# Designing a nanobody against a Holliday junction resolvase

A site that mixes hydrophobic and positively charged side chains poses two chemical problems at once. A binder has to fit the nonpolar surface closely enough to exclude water, while leaving nearby lysines and arginines solvated or supplied with polar partners. The target here, a Holliday junction resolvase, presented such a site to a 120-residue nanobody.

Target sequence: MTKTPSYVLGRAREHSLRYKLIREGWFCIRCQGSAGGMPSANIKPVDLIAVRKGAVSFIQVSKRLNDISDEERKELRRLGRKYGARPVIAYKIGNDWMMKSIR

Starting nanobody: QVQLQESGGGLVQAGGSLRLSCAASGSIDDIDRMGWYRQAPGKQRELLASILILGLTNYADSVKDRFTISRDNAKNTVYLQINSLKPEDTAVYYCNSRIDDDDDPALDYWGQGTQVTVSS

Residues are numbered sequentially along each chain, without an antibody numbering scheme. All structures and binding outcomes were predictions, untested by experiment.

In the starting model, the binder's CDR2 loop laid Leu52, Ile53, Leu54 and Leu56 across a patch that included target Leu21, Trp26, Val88, Trp97 and Met99. Aspartates in CDR1 met target Ser101 and Arg103, while those in CDR3 reached target Arg73, Arg77 and Lys100. Each round applied one or more mutations to the running best, initially this nanobody.

## The three binding loops

Round 1 modelled Asp30→Val, Asp32→Tyr and Asp101→Arg, which together appeared to impair binding severely. Binder Asp30 had formed a salt bridge with target Arg103, Asp32 had hydrogen-bonded to the backbone of target Ser101, and Asp101 had grazed target Lys100. The variant could not be placed reliably on the target. Removing three carboxylates and adding a cation probably suited this basic surface poorly, although the individual effects were inseparable.

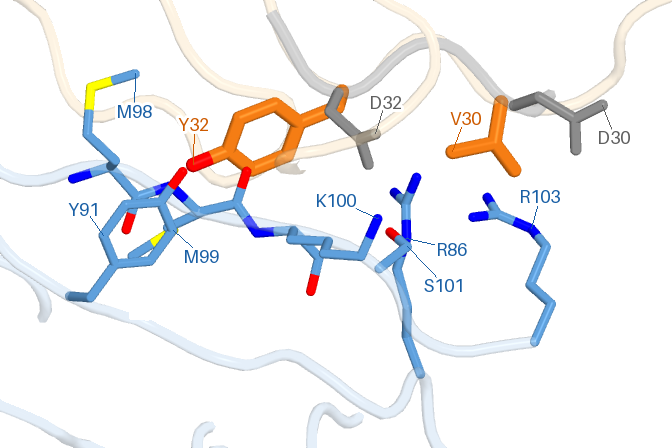
Asp32→Tyr and Asp30→Val laid onto the earlier pose near target Ser101 and Arg103, with old side chains gray, new ones orange and target residues blue. The close-ups each come from a single predicted structure, whose polar contacts are dashed; the text goes by what most predictions agree on, which may be fewer bonds.

In round 2, the predicted effect on affinity of Ile31→Asp, Leu54→Trp and Asp102→Ser was strongly detrimental. Binder Leu54 had nestled among target Leu21, Trp26, Ser57, Ile59 and Met99, while Asp102 had paired with target Arg73, Arg77 and Lys100. Binder Ile31 had only brushed target Arg86. No dependable complex emerged, perhaps because the indole was too bulky or because serine could not replace the lost charge.

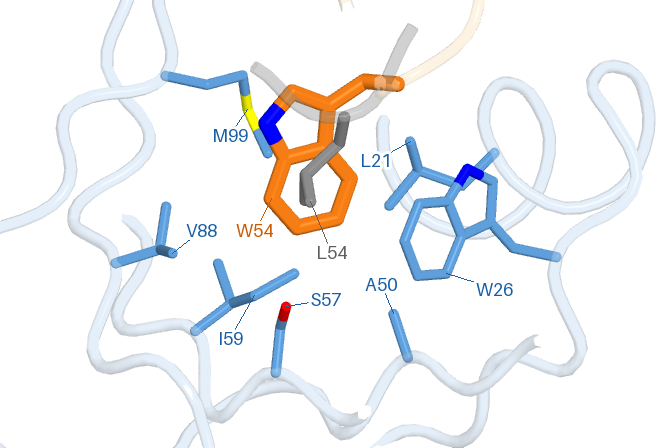
Leu54→Trp among target Leu21, Trp26, Ile59 and Met99.

Carrying Leu56→Pro, Asp100→Leu and Asp102→Glu in round 3, the binder formed a far weaker predicted interaction than the running best, with no trustworthy binding geometry. Binder Leu56 had rested against target Lys20, Leu21, Trp97 and Met99, and both aspartates had engaged target Lys100. Proline restricts the backbone and lacks an amide hydrogen, so it may have distorted CDR2, but the CDR3 mutations could also have contributed.

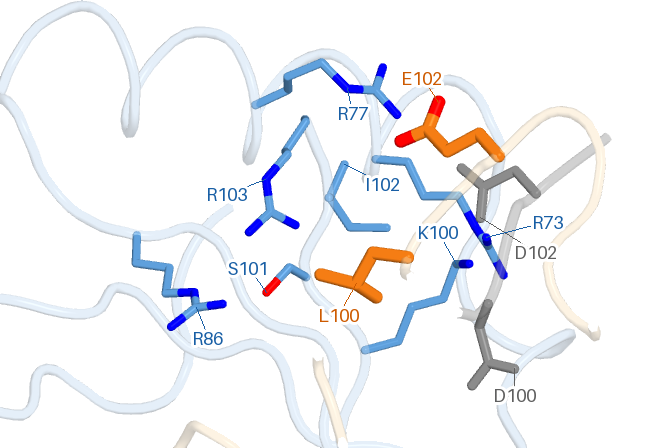
Asp102→Glu and Asp100→Leu laid onto the earlier pose near target Arg73, Arg77 and Lys100.

For the round 4 variant, with Asp29→Trp, Asp30→Glu and Leu56→Tyr, binding was expected to be much weaker than the running best's. Binder Asp29 and Asp30 had held target Arg103 through a backbone hydrogen bond and a salt bridge, respectively. The variant's placement was too uncertain to reveal new contacts. Since glutamate preserved the charge, its extra length or the bulk of either aromatic ring offered possible explanations.

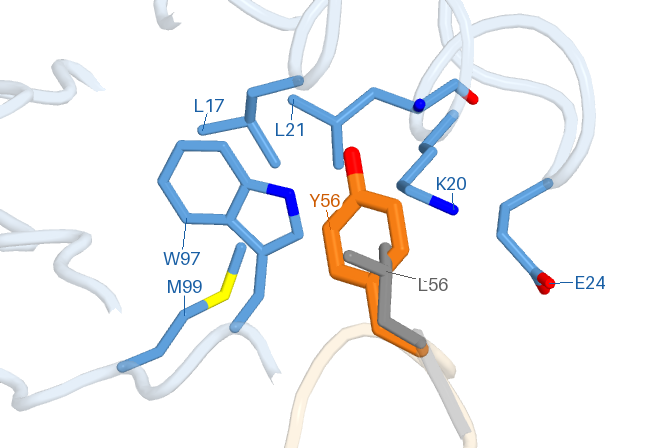
Leu56→Tyr laid onto the earlier pose beside target Lys20, Leu21, Trp97 and Met99.

## CDR3 and the edge of CDR1

Introducing Ala106→Glu in round 5 gave no appreciable shift in predicted binding. Neither side chain at this CDR3 position kept contact with the target, suggesting that extra negative charge offered little without a partner in reach. The starting design remained the running best.

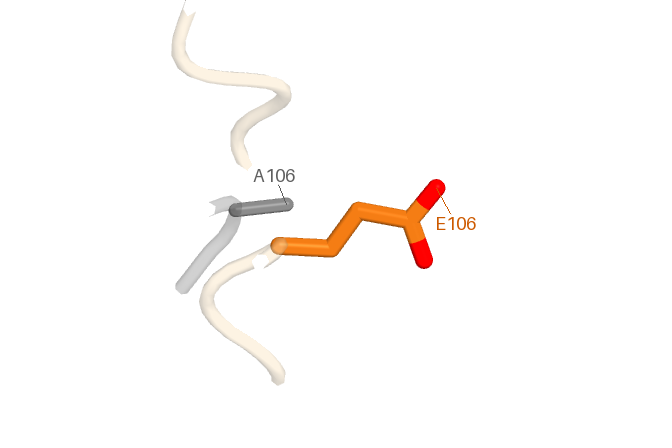
Ala106→Glu, with no target residue close enough to be drawn.

In round 6 of the computational screen, Asp100→Ile was predicted to strengthen binding. Like the aspartate, isoleucine lay against target Lys100 and made a backbone hydrogen bond to it. A lysine carries four methylene groups beneath its charge, and a hydrophobic neighbour may have suited that stretch better. The gain came even though binder Asp30 lost its salt bridge to target Arg103, and binder Asp102 lost those to target Arg77 and Lys100. Ile100 was carried forward.

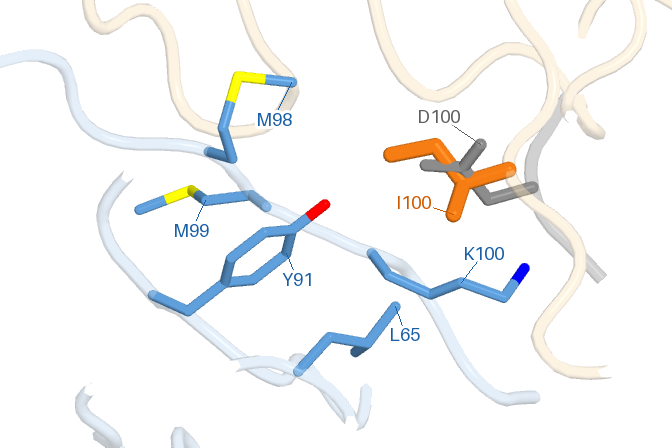
Asp100→Ile beside target Leu65, Tyr91, Met98 and Lys100.

The mutation modelled in round 7, Leu107→Tyr, appeared to leave binding essentially unaffected. The CDR3 leucine had made no persistent target contact, and the larger phenol found none either. The mutation was not retained.

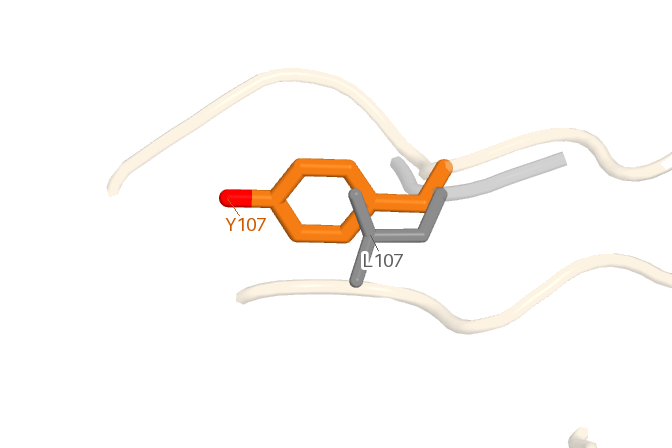
Leu107→Tyr, with no target residue near enough to be shown.

The computed effect on affinity of Arg33→Ser, in round 8, was beneficial. This CDR1 arginine had only skimmed target Met98, and serine made no lasting contact. Elsewhere, salt bridges returned between binder Asp30 and target Arg103, and between binder Asp102 and target Lys100. The benefit therefore seemed indirect: removing a cation may have eased repulsion from the basic target or freed the binder's aspartates. Ser33 joined Ile100 in the running best.

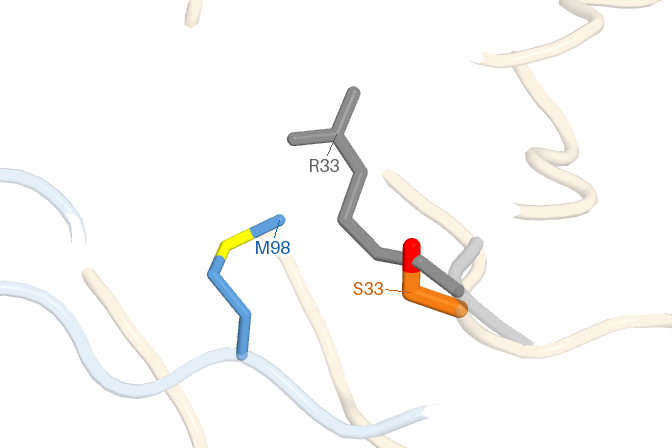
Arg33→Ser beside target Met98.

## The hydrophobic patch and the surroundings of target Lys100

With Asp32→Glu, Leu54→Tyr and Asp102→Asn in round 9, the binder's modelled interaction was far weaker than that of the running best. Binder Asp32 had lain against target Lys100 while bonding to the target's Ser101 backbone, Leu54 had occupied the hydrophobic patch, and Asp102 had bridged target Arg73 and Lys100. No reliable pose was found. Lengthening the first side chain, enlarging the second or neutralising the third could each have disturbed the fit.

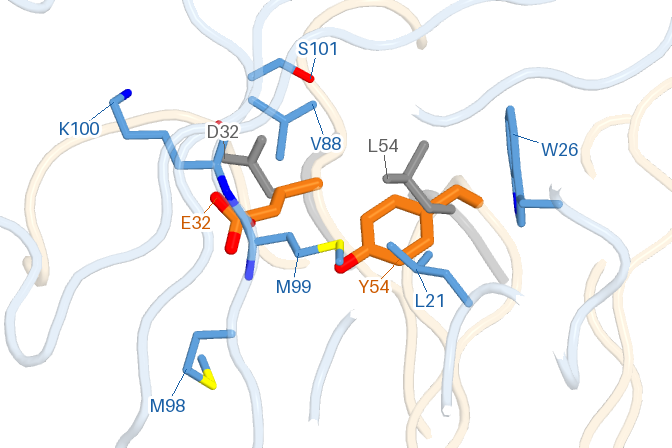
Leu54→Tyr and Asp32→Glu laid onto the earlier pose near target Leu21, Trp26, Lys100 and Ser101.

For the Arg98→Gln, Ile100→Asp and Pro105→Asp variant of round 10, expected binding fell far below the running best's. Binder positions 98 and 105 had no sustained target contact before or after. The restored Asp100 gained a salt bridge to target Lys100 but lacked the backbone hydrogen bond, and binder Asp102 lost its bridges to target Arg73 and Lys100. The new ion pair apparently did not compensate for the other changes.

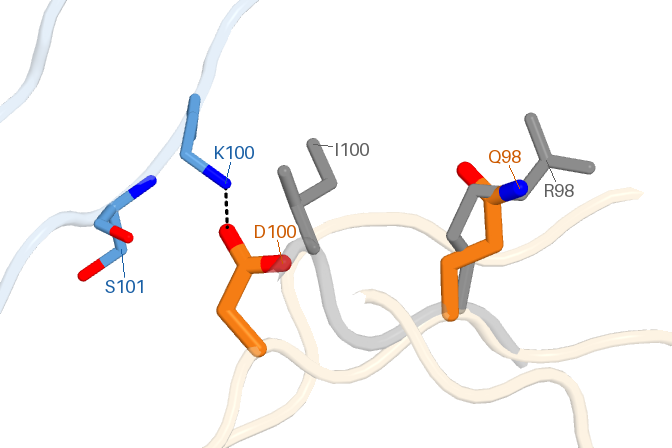
Ile100→Asp and Arg98→Gln near target Lys100 and Ser101, with the old binder laid onto the new pose.

Introducing Leu52→Trp, Leu54→Glu and Leu56→Arg in round 11 brought a steep decline in predicted binding. Binder Leu52 had covered target Trp97, Met98 and Met99, and the other two leucines had shared target Leu21 and Met99. The variant had no well-defined position on the target. Burying charges against nonpolar residues costs hydration energy, which, with the added bulk of tryptophan, plausibly explained the decline.

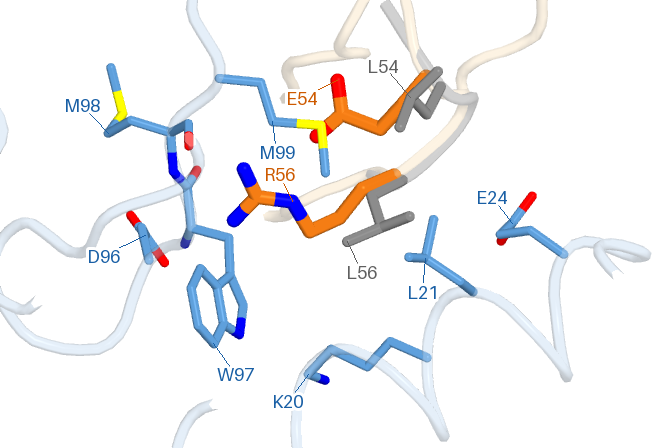
Leu54→Glu and Leu56→Arg laid onto the earlier pose near target Lys20, Leu21, Trp97 and Met99.

Screened alone in round 12, Ile100→Asp was predicted to weaken binding greatly. Aspartate kept the backbone hydrogen bond to target Lys100 and added a hydrogen bond to target Tyr91, so the contacts themselves did not explain the loss. Partial desolvation of the carboxylate may have cost more than that bond repaid. The result agreed with round 6 and suggested that this reversion could have accounted for much of round 10.

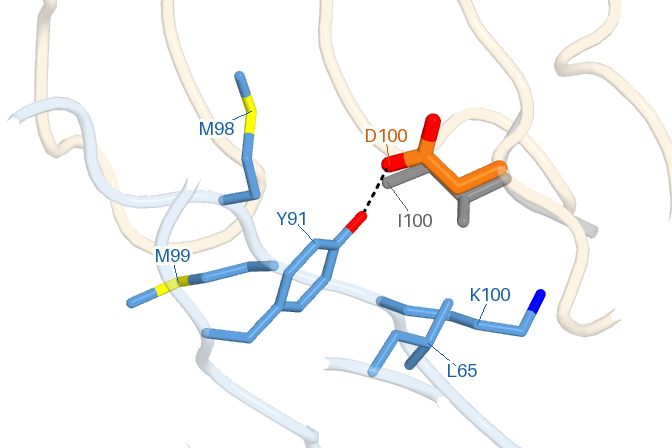
Ile100→Asp beside target Leu65, Tyr91 and Lys100.

## The loops along the target's C-terminal segment

Round 13 modelled Asp29→Gly, which appeared to leave binding about where it was. Binder Asp29 no longer held its initial backbone hydrogen bond to target Arg103, and glycine also made no stable contact. Neighbouring Asp30 gained packing against that arginine without evident benefit, and the running best stayed unchanged.

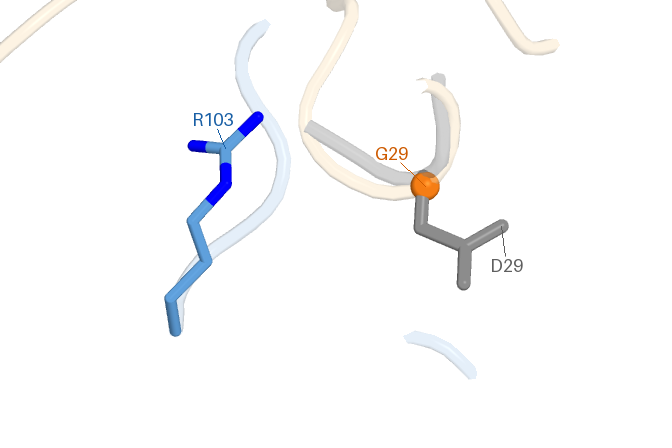
Asp29→Gly near target Arg103.

In round 14, the expected effect on affinity of Asp32→Val was severely detrimental. Binder Asp32 had touched target Lys100 and hydrogen-bonded to the backbone of target Ser101, whereas the variant yielded no credible pose. Valine's branched, nonpolar side chain cannot accept a hydrogen bond, a likely reason for the loss. This single mutation also implicated position 32 in rounds 1 and 9, although glutamate's presence in the latter hinted that reach might matter as well as charge.

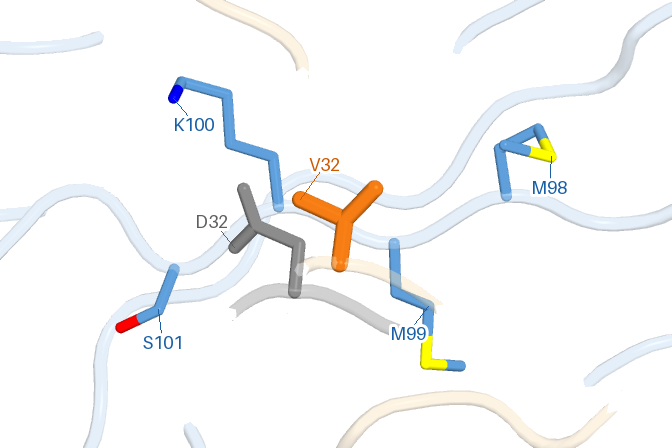
Asp32→Val beside target Met98, Met99, Lys100 and Ser101.

Carrying Asp30→Met, Asp32→Leu and Leu56→Gln in round 15, the binder made a much weaker computed interaction than the running best and could not be positioned with confidence. Nonpolar side chains had replaced the partners of target Arg103 and Ser101, while an amide had replaced a leucine beside target Leu21 and Trp97. Polarity was probably mismatched in both regions, though no mutation could be singled out.

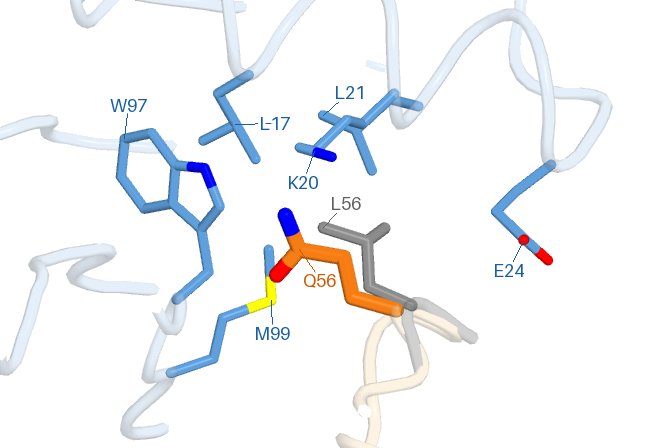
Leu56→Gln laid onto the earlier pose near target Lys20, Leu21, Trp97 and Met99.

For the round 16 variant, with Arg98→Leu, Pro105→Lys and Asp108→Tyr, binding was expected to be stronger than the running best's. Binder Leu98 made only glancing contact with target Met98, while Lys105 and Tyr108, like all three original residues, made no consistent contact. The rest of CDR3, however, changed partners. The backbone hydrogen bond of binder Ile100 moved from target Lys100 to target Arg103, binder Asp101 gained one to target Lys100, and binder Asp104 settled against target Leu65. Binder Asp102 gave up its salt bridges. The three mutations seemed to act by rearranging the loop and were kept together, their separate contributions unknown.

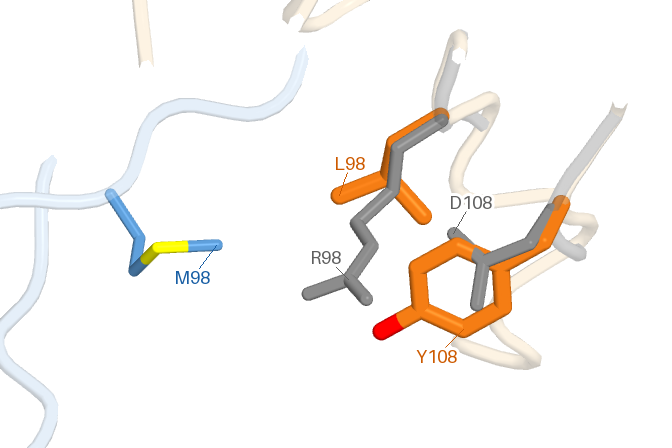
Arg98→Leu and Asp108→Tyr, shown with target Met98.

## The assembled interface

The best design overall combined Arg33→Ser, Arg98→Leu, Asp100→Ile, Pro105→Lys and Asp108→Tyr. It was predicted to bind far better than the starting nanobody, through a confidently modelled interface.

Final nanobody: QVQLQESGGGLVQAGGSLRLSCAASGSIDDIDSMGWYRQAPGKQRELLASILILGLTNYADSVKDRFTISRDNAKNTVYLQINSLKPEDTAVYYCNSLIIDDDDKALYYWGQGTQVTVSS

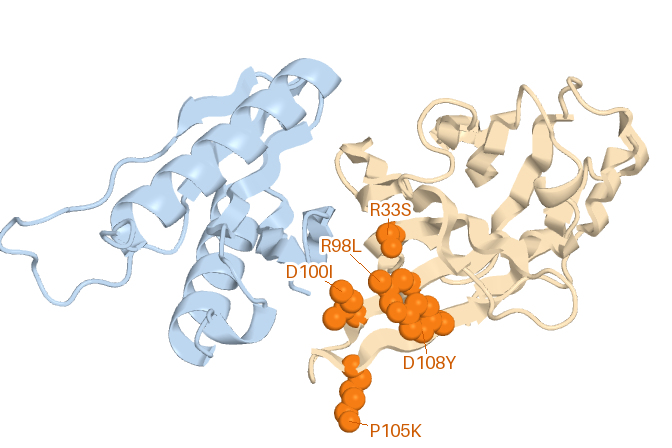
The whole final complex, with the target pale blue, the binder pale orange and side chains that differ from the start as orange spheres.

The predictions favoured an aliphatic CDR2, with Leu52, Ile53, Leu54 and Leu56 gathered around target Met99 and binder Asn58 bonded to the backbone of target Trp97. Aromatic, polar, charged or proline replacements of those leucines always accompanied large predicted losses, although none was tested alone. In CDR1, the models favoured Asp32, which bonded to target Ser101 and ultimately shared target Arg103 with binder Asp30. They also preferred serine to arginine at binder position 33.

In CDR3, the predictions favoured hydrophobic Ile100 against target Tyr91 and Lys100. Every running best also placed an aspartate by target Arg73, a role that passed from binder Asp102 to Asp104. Binder positions 29, 106 and 107 were indifferent to the replacements tried. On this computed evidence, a designer should avoid adding bulk or charge over the hydrophobic patch, removing the short hydrogen-bond acceptor at binder position 32, or choosing aspartate at binder position 100 simply because a lysine lies opposite.